User: The target is a bacterial nuclear transport factor 2 family protein.

Target sequence: MADHDATQLIDAYCAAWSEPDPGRRREILGGVWADGGTYTDPNVHAVGLDDLLAHIGSVVARRPGARVVRTSRVDVHHGLARFAWQVVQADGTALPEGLDLAEFTGDGRIRRIVGFFGPLAKA

Starting minibinder: MRDEIFRLLEEIEKNHDDFEKKREFVRAIIEFAKGDKQEEAAEVILEFFKEKKEEISSNFVQGFIYLLEAEDEEMKDLALRLYKGVAE

In silico complex, binder last:
Amino acid sequence: MADHDATQLIDAYCAAWSEPDPGRRREILGGVWADGGTYTDPNVHAVGLDDLLAHIGSVVARRPGARVVRTSRVDVHHGLARFAWQVVQADGTALPEGLDLAEFTGDGRIRRIVGFFGPLAKA
Amino acid sequence: MRDEIFRLLEEIEKNHDDFEKKREFVRAIIEFAKGDKQEEAAEVILEFFKEKKEEISSNFVQGFIYLLEAEDEEMKDLALRLYKGVAE
Repeated sequence: MADHDATQLIDAYCAAWSEPDPGRRREILGGVWADGGTYTDPNVHAVGLDDLLAHIGSVVARRPGARVVRTSRVDVHHGLARFAWQVVQADGTALPEGLDLAEFTGDGRIRRIVGFFGPLAKA
Repeated sequence: MRDEIFRLLEEIEKNHDDFEKKREFVRAIIEFAKGDKQEEAAEVILEFFKEKKEEISSNFVQGFIYLLEAEDEEMKDLALRLYKGVAE
């Protein structure tokens, strides 16, 4: 998968987190999410599109006007990507950066997201 | 408050792979922090983060703050205070 294609998928994924309308969110995420795809972070494990949309919906409802912004390039190899992101609240406050790994299917959908919160600690 | 919150934070770290237990322990911390206790609770939580700095990850710290906000909307101000406190 080319880096350009992975970036488009990840930007659509972030746009879904930034979309307040449930119907549009389903359209955006459903266009890039693989059947049975999983999302895992320290607090949540979601299986399939509906489960993930329910989780995103609850987060968006608690943070009206917030956006998820990709803050790094999307690095890709062997159908795996890494990227950084931030939540930017409606008032412009940026929360601490997170790091995600993504796995893609052969037909260009997101099969798996694994997220970590906060900056990496230096050794 | 201090001893109870410290113990609950330790339990959350121990149970990092158990989503339901973490939420249960976070709810218990929220009970200490409700009402006019938020400033005292923030000081205690930040003390734990500082004292255990070499033993806990940024993932634990930020994940905990996220759960506070997720479990109770009253905790938004506490969560923001904690985000700022760990950045200092």

Every structure and effect on binding discussed here comes from computation, not experiment.

Binder A70, in helix 4, grazes target R62. Characterise the predicted binding outcome of A70Y.

Reply: Predicted binding is essentially unchanged. Y70 hydrogen-bonds through its backbone to target R62, but binder R23 and K76 lose their hydrogen bonds, perhaps cancelling the gain. The starting design remains the parent, the best design so far.

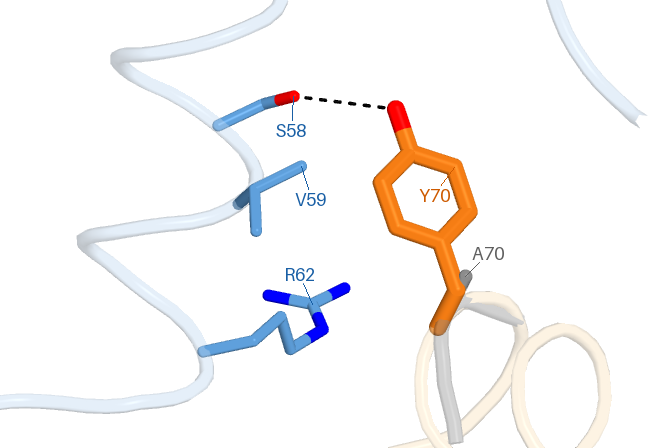
A70Y beside target S58, V59 and R62, with the old side chain gray, the new one orange and target residues blue. Dashes in these pictures mark polar contacts in a single prediction; only those that persist from model to model count as bonds in the text.

User: Binder F19, in helix 2, lies against target P42, N43, V44 and H45. Is F19Q predicted to make a weaker binder?

Reply: Yes, far weaker in the prediction. No reliable pose emerges, so the new contacts are unknown, but glutamine probably cannot replace the ring's broad nonpolar surface.

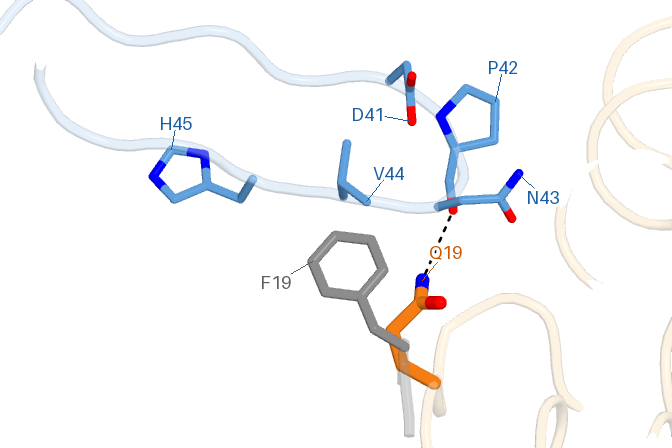
F19Q beside target residues D41 to H45.

User: Nearby, binder K22 hydrogen-bonds to target N43 and the P42 backbone. What is your best estimate of how F19Q+K22R affects binding?

Reply: It weakens binding, by this estimate. Q19 touches only target N43, while R22 bonds to the target backbone at P42 and N43. The loss is smaller than with F19Q alone, so arginine may partly compensate for the missing ring.

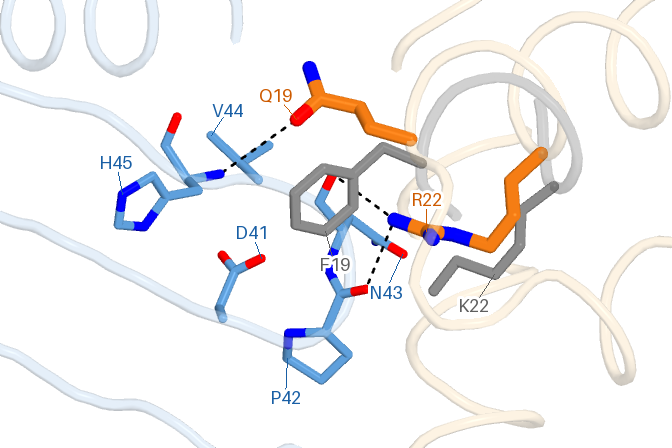
F19Q+K22R beside target residues D41 to H45.

User: With F19R replacing that same ring, does the binder become less sticky?

Reply: Yes, it is predicted to be less sticky. Its placement is uncertain, but a flexible, charged side chain plausibly fits this patch less well than phenylalanine.

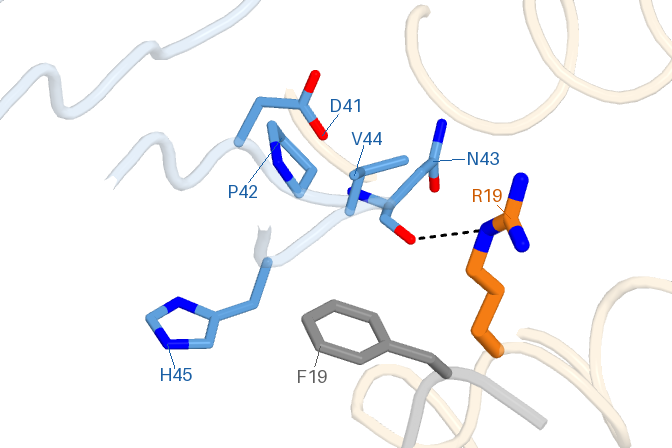
F19R beside target residues D41 to H45.

User: Binder A28, in helix 2, has no lasting target contact, and A70 only brushes target R62. Explain whether A28E+A70L gains or loses affinity compared with the parent.

Reply: It gains predicted affinity and becomes the parent. L70 rests against target S58 and V59 and bonds through its backbone to target R62. Binder Y66 and E69 add hydrogen bonds to target H55 and R62, respectively, while E28 makes no steady contact. Leucine covering the target helix is a plausible cause, though neither replacement is tested alone.

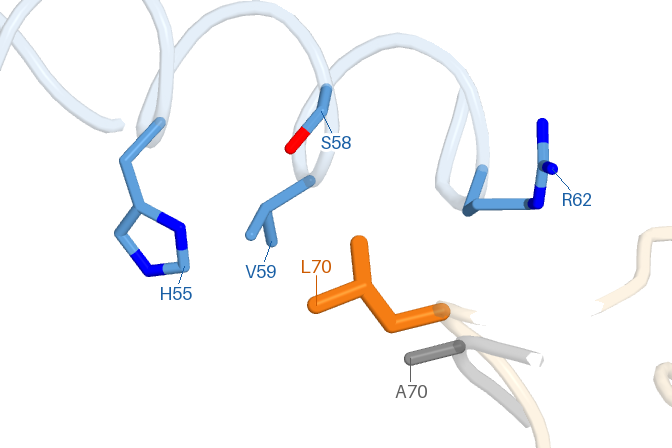
A70L beside target H55, S58, V59 and R62.

User: Binder E69, in helix 4, forms a salt bridge with target R63 besides that bond to R62. Assess whether E69Q is likely to gain or lose affinity.

Reply: It is expected to lose affinity. The pose shifts, Q69 meets target L95, and binder R23 approaches the similarly charged target R62. Glutamine keeps roughly the shape without the charge, suggesting that the salt bridge helps position the binder.

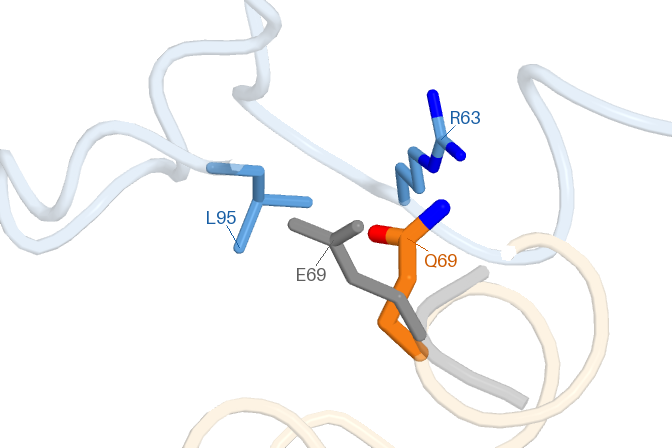
E69Q beside target R63 and L95, with the old binder laid onto the new pose.

User: Binder N59, in helix 4, touches target P42 and hydrogen-bonds to the target's F117 backbone through both main chain and side chain. Characterise the outcome of N59V.

Reply: Predicted binding is greatly impaired. V59 contacts target P42 and F116, but the bonds to F117 vanish and the binder shifts. Valine lacks the amide that apparently anchors this helix to the target's strand.

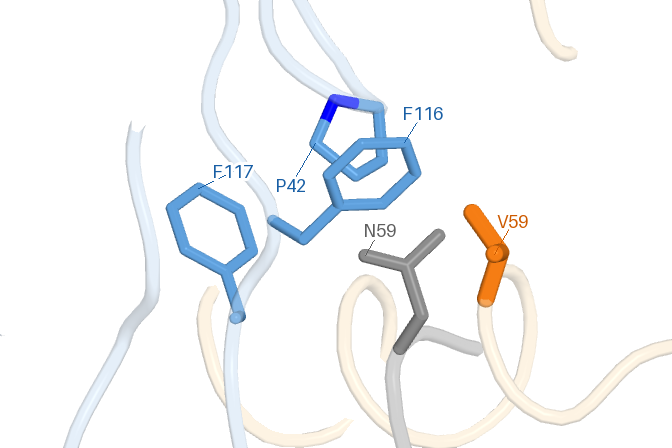
N59V beside target P42, F116 and F117.

User: Binder E73, in helix 5, leans on target R62. Does E73L make a weaker binder?

Reply: Yes, weaker as modelled. L73 only skims target R62 and Q89, and binder N59 loses its main-chain bond to target F117. Leucine may be a poorer neighbour for the charged arginine.

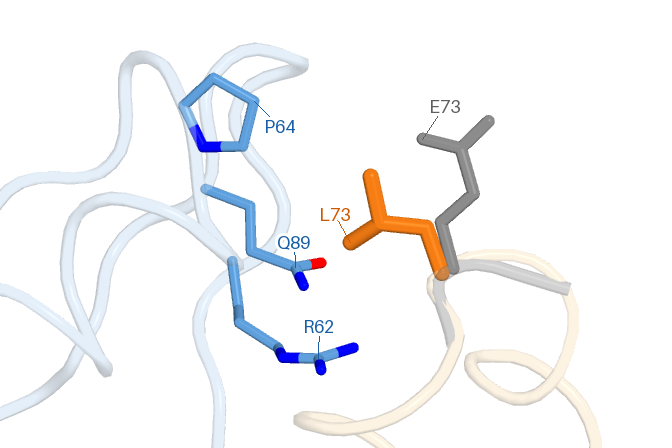
E73L beside target R62, P64 and Q89, with the old binder laid onto the new pose.

User: Binder L80, in helix 5, just reaches target Q89. Would you estimate that L80E strengthens, weakens or preserves binding?

Reply: It strengthens binding, by this prediction, and is carried forward. E80 forms a salt bridge with target R63. That charge pairing seems to outweigh the losses, which include binder Y66's contacts with target H55 and R63.

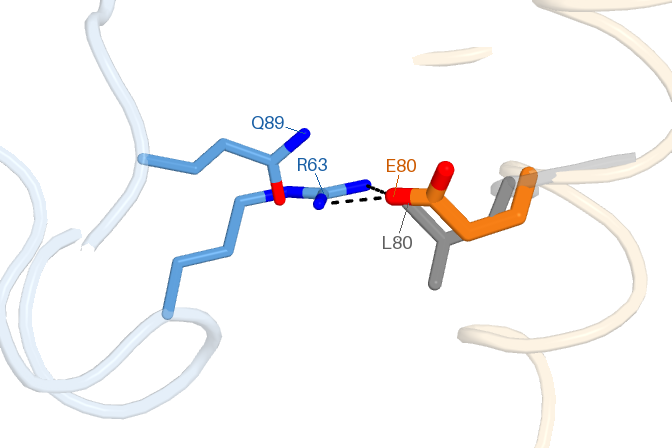
L80E beside target R63 and Q89.

User: Binder F19 still spans target P42 to H45, and binder L67, in helix 4, touches target N43. Is F19L+L67R less sticky?

Reply: Yes, less sticky in the prediction. R67 still touches target N43, but L19 reaches only target N43 and V44. Reduced coverage could explain the loss, though the two replacements cannot be separated.

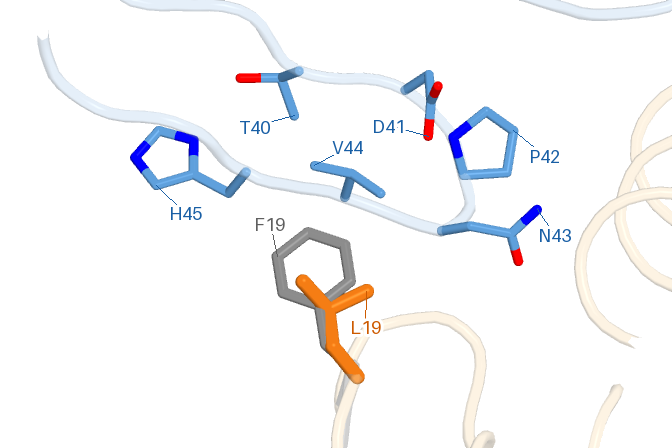
F19L beside target residues T40 to H45.

User: Binder N59 retains its bonds to the target's F117 backbone. Explain whether N59L gains or loses affinity against the parent.

Reply: It loses a great deal of predicted affinity, and the binder cannot be placed reliably. Leucine is close to asparagine in size, so, as with valine, the missing amide is the likely problem.

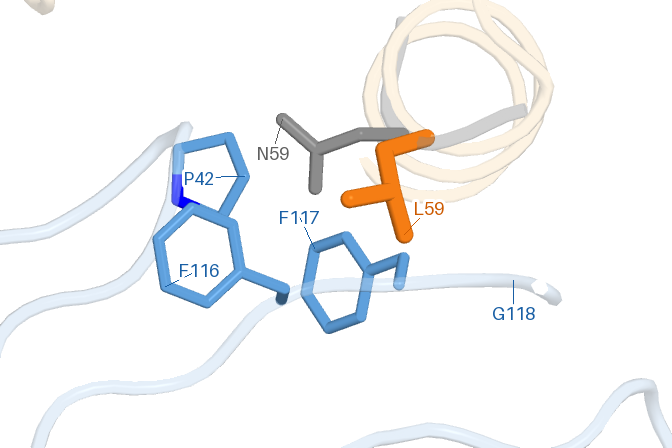
N59L beside target P42, F116, F117 and G118, with the variant laid onto the earlier design's pose.

User: Binder Y83, in helix 5, sits against target L95 and P96. Assess whether Y83L is likely to gain or lose affinity.

Reply: It is expected to gain affinity, and becomes the parent. L83 only lightly touches target R63, L95 and P96, while binder S58 gains a hydrogen bond to the target's F117 backbone. These contacts do not clearly explain the improvement.

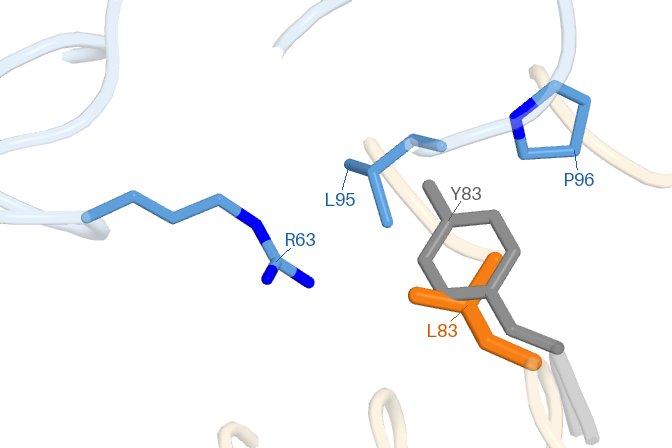
Y83L beside target R63, L95 and P96.

User: In this parent, binder F19 again covers target P42 to H45. Characterise the outcome of F19Q here.

Reply: Computed binding is severely impaired. Q19 touches just target N43 and V44, and binder R23 loses its bond to the target's N43 backbone. Improvements elsewhere apparently do not make the ring dispensable.

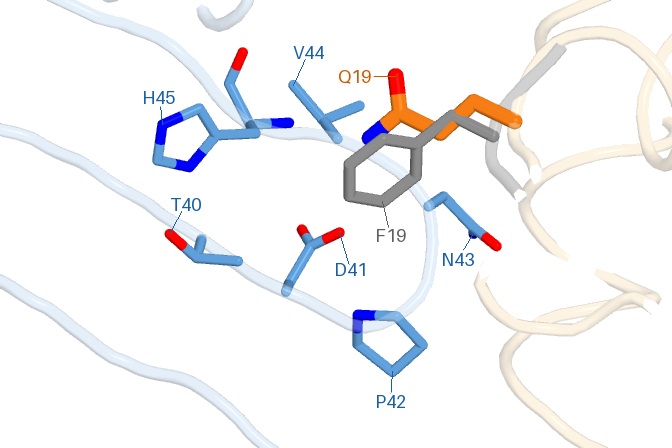
F19Q beside target residues T40 to H45.

User: Binder L67 contacts target N43, and binder K76, in helix 5, currently bonds to the target's R62 backbone. Does L67Q+K76E make a weaker binder?

Reply: No, predicted binding is about the same, so the parent stays. Q67 keeps contact with target N43, while E76 merely grazes target R62. The added acid forms no salt bridge, which may be why the pair brings no gain.

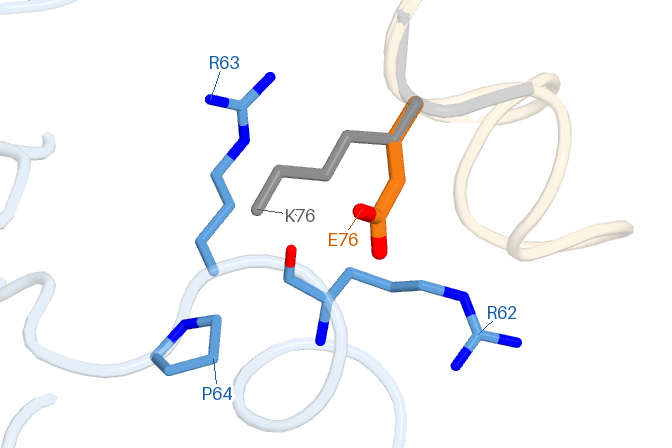
K76E beside target R62, R63 and P64.

User: Binder Q62, in helix 4, rests on target P96 and F117. Could you estimate how Q62M affects binding?

Reply: It strengthens predicted binding and joins the parent. M62 touches the same residues, and binder L83 settles against target L95. Methionine has similar reach to glutamine, but its nonpolar side chain probably suits the proline and phenylalanine rings better.

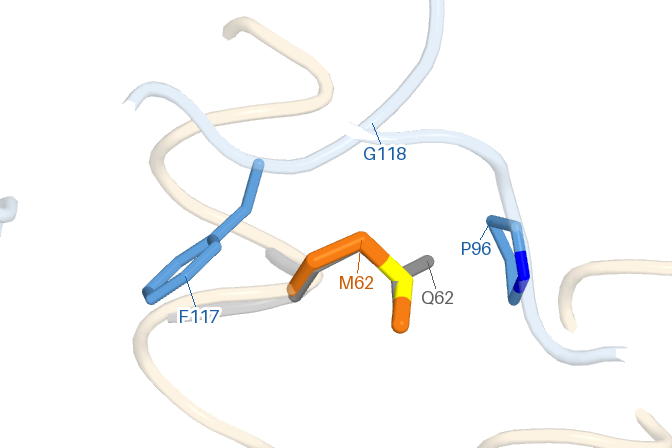
Q62M beside target P96, F117 and G118.

User: Binder F48, in helix 3, has no persistent target contact, while binder E73 touches target R62. Does F48Y+E73P make the binder less sticky?

Reply: No, it is modelled as about equally sticky, and is not kept. Y48 stays out of the interface and P73 still lies against target R62. Since proline is tolerated where leucine is not, fit may matter more than charge here.

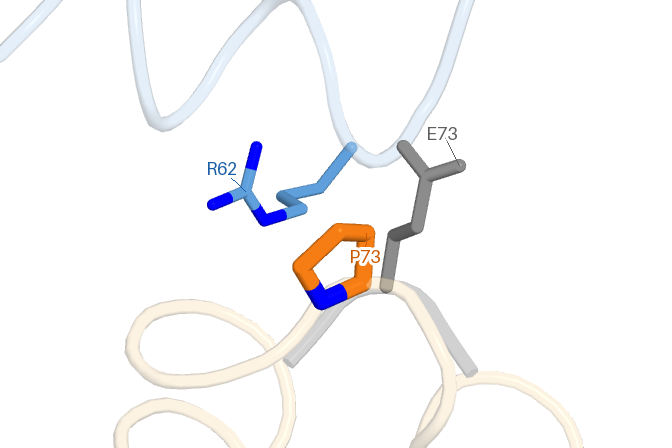
E73P beside target R62.

User: Binder S58, in helix 4, touches target G118 and bonds to the target's P119 backbone. Explain whether S58N gains or loses affinity.

Reply: Neither; predicted affinity is conserved and the parent stands. N58 keeps both interactions and adds packing against target P119. Either small polar side chain seems able to supply the hydrogen bond.

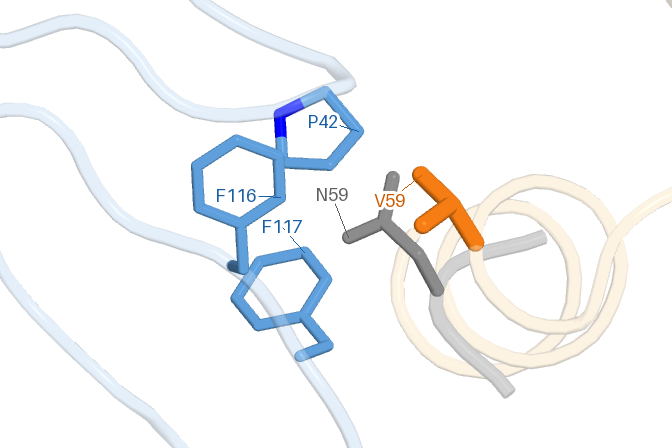
N59V beside target P42, F116 and F117.

User: Binder N59 bonds to the target's F117 backbone, and binder E80 pairs with target R63. Assess whether N59V+E80S is likely to gain or lose affinity.

Reply: It is expected to lose much affinity. V59 touches target P42 without bonding to F117, and S80 has no lasting target contact. Both losses may contribute, though N59V alone is already very damaging in an earlier parent.

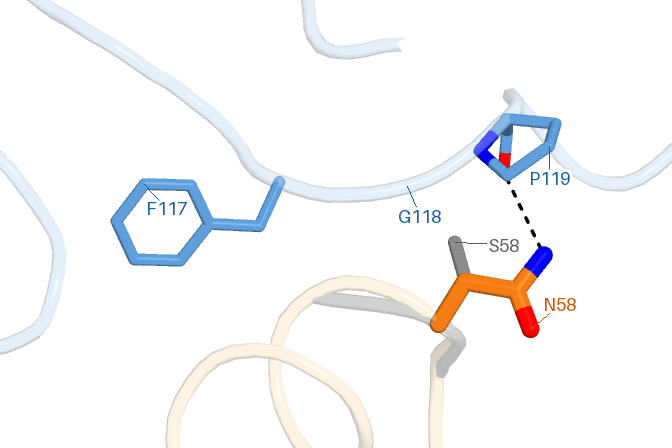
S58N beside target F117, G118 and P119.

User: Binder L70 covers target S58 and V59 and bonds through its backbone to target R62. Characterise the outcome of L70E.

Reply: Predicted binding is impaired. E70 touches only target R62, and binder E69 and E73 lose contacts with the target's arginines. This position seems to need nonpolar packing more than another negative charge.

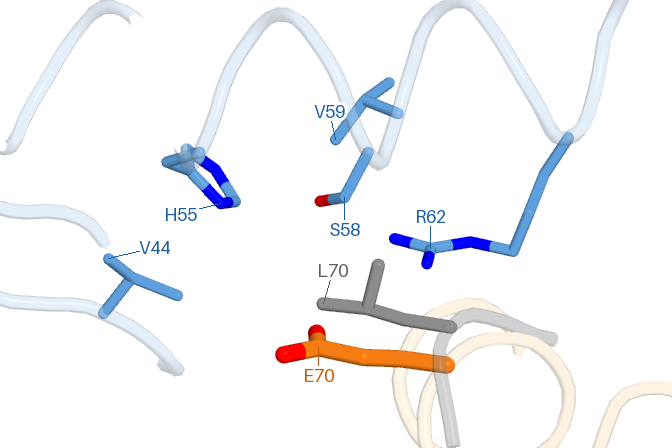
L70E beside target V44, H55, S58, V59 and R62.

User: Which design is best overall?

Reply: The parent carrying A28E+Q62M+A70L+L80E+Y83L, which is predicted to bind far better than the start and has a confidently modelled interface.

Final sequence: MRDEIFRLLEEIEKNHDDFEKKREFVREIIEFAKGDKQEEAAEVILEFFKEKKEEISSNFVMGFIYLLELEDEEMKDLAERLLKGVAE

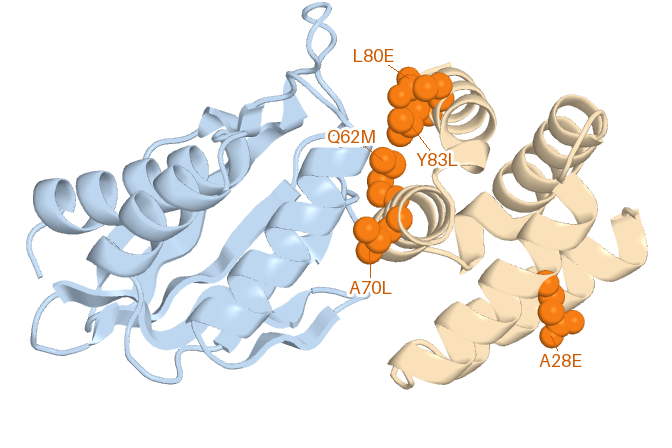
The final complex, with the target pale blue, the binder pale orange and side chains that differ from the start as orange spheres.

User: What does this target want from a binder?

Reply: The predictions favor two binder anchors: the aromatic F19 across target P42 to H45, and the amide of N59 against the target's F117 backbone. Every variant replacing either fares worse.

Around them, they favor nonpolar side chains of moderate size: binder M62 on target P96 and F117, binder L70 on target S58 and V59, and binder L83 by target L95. Acids at binder positions 69 and 80 pair with target R63. Binder position 58 accepts serine or asparagine, and positions 67, 73 and 76 tolerate some change.

The predictions argue against removing either anchor, neutralising binder E69, or putting leucine at binder position 73 or glutamate at 70. Near the target's arginines, added negative charge appears to help only where it can form a salt bridge.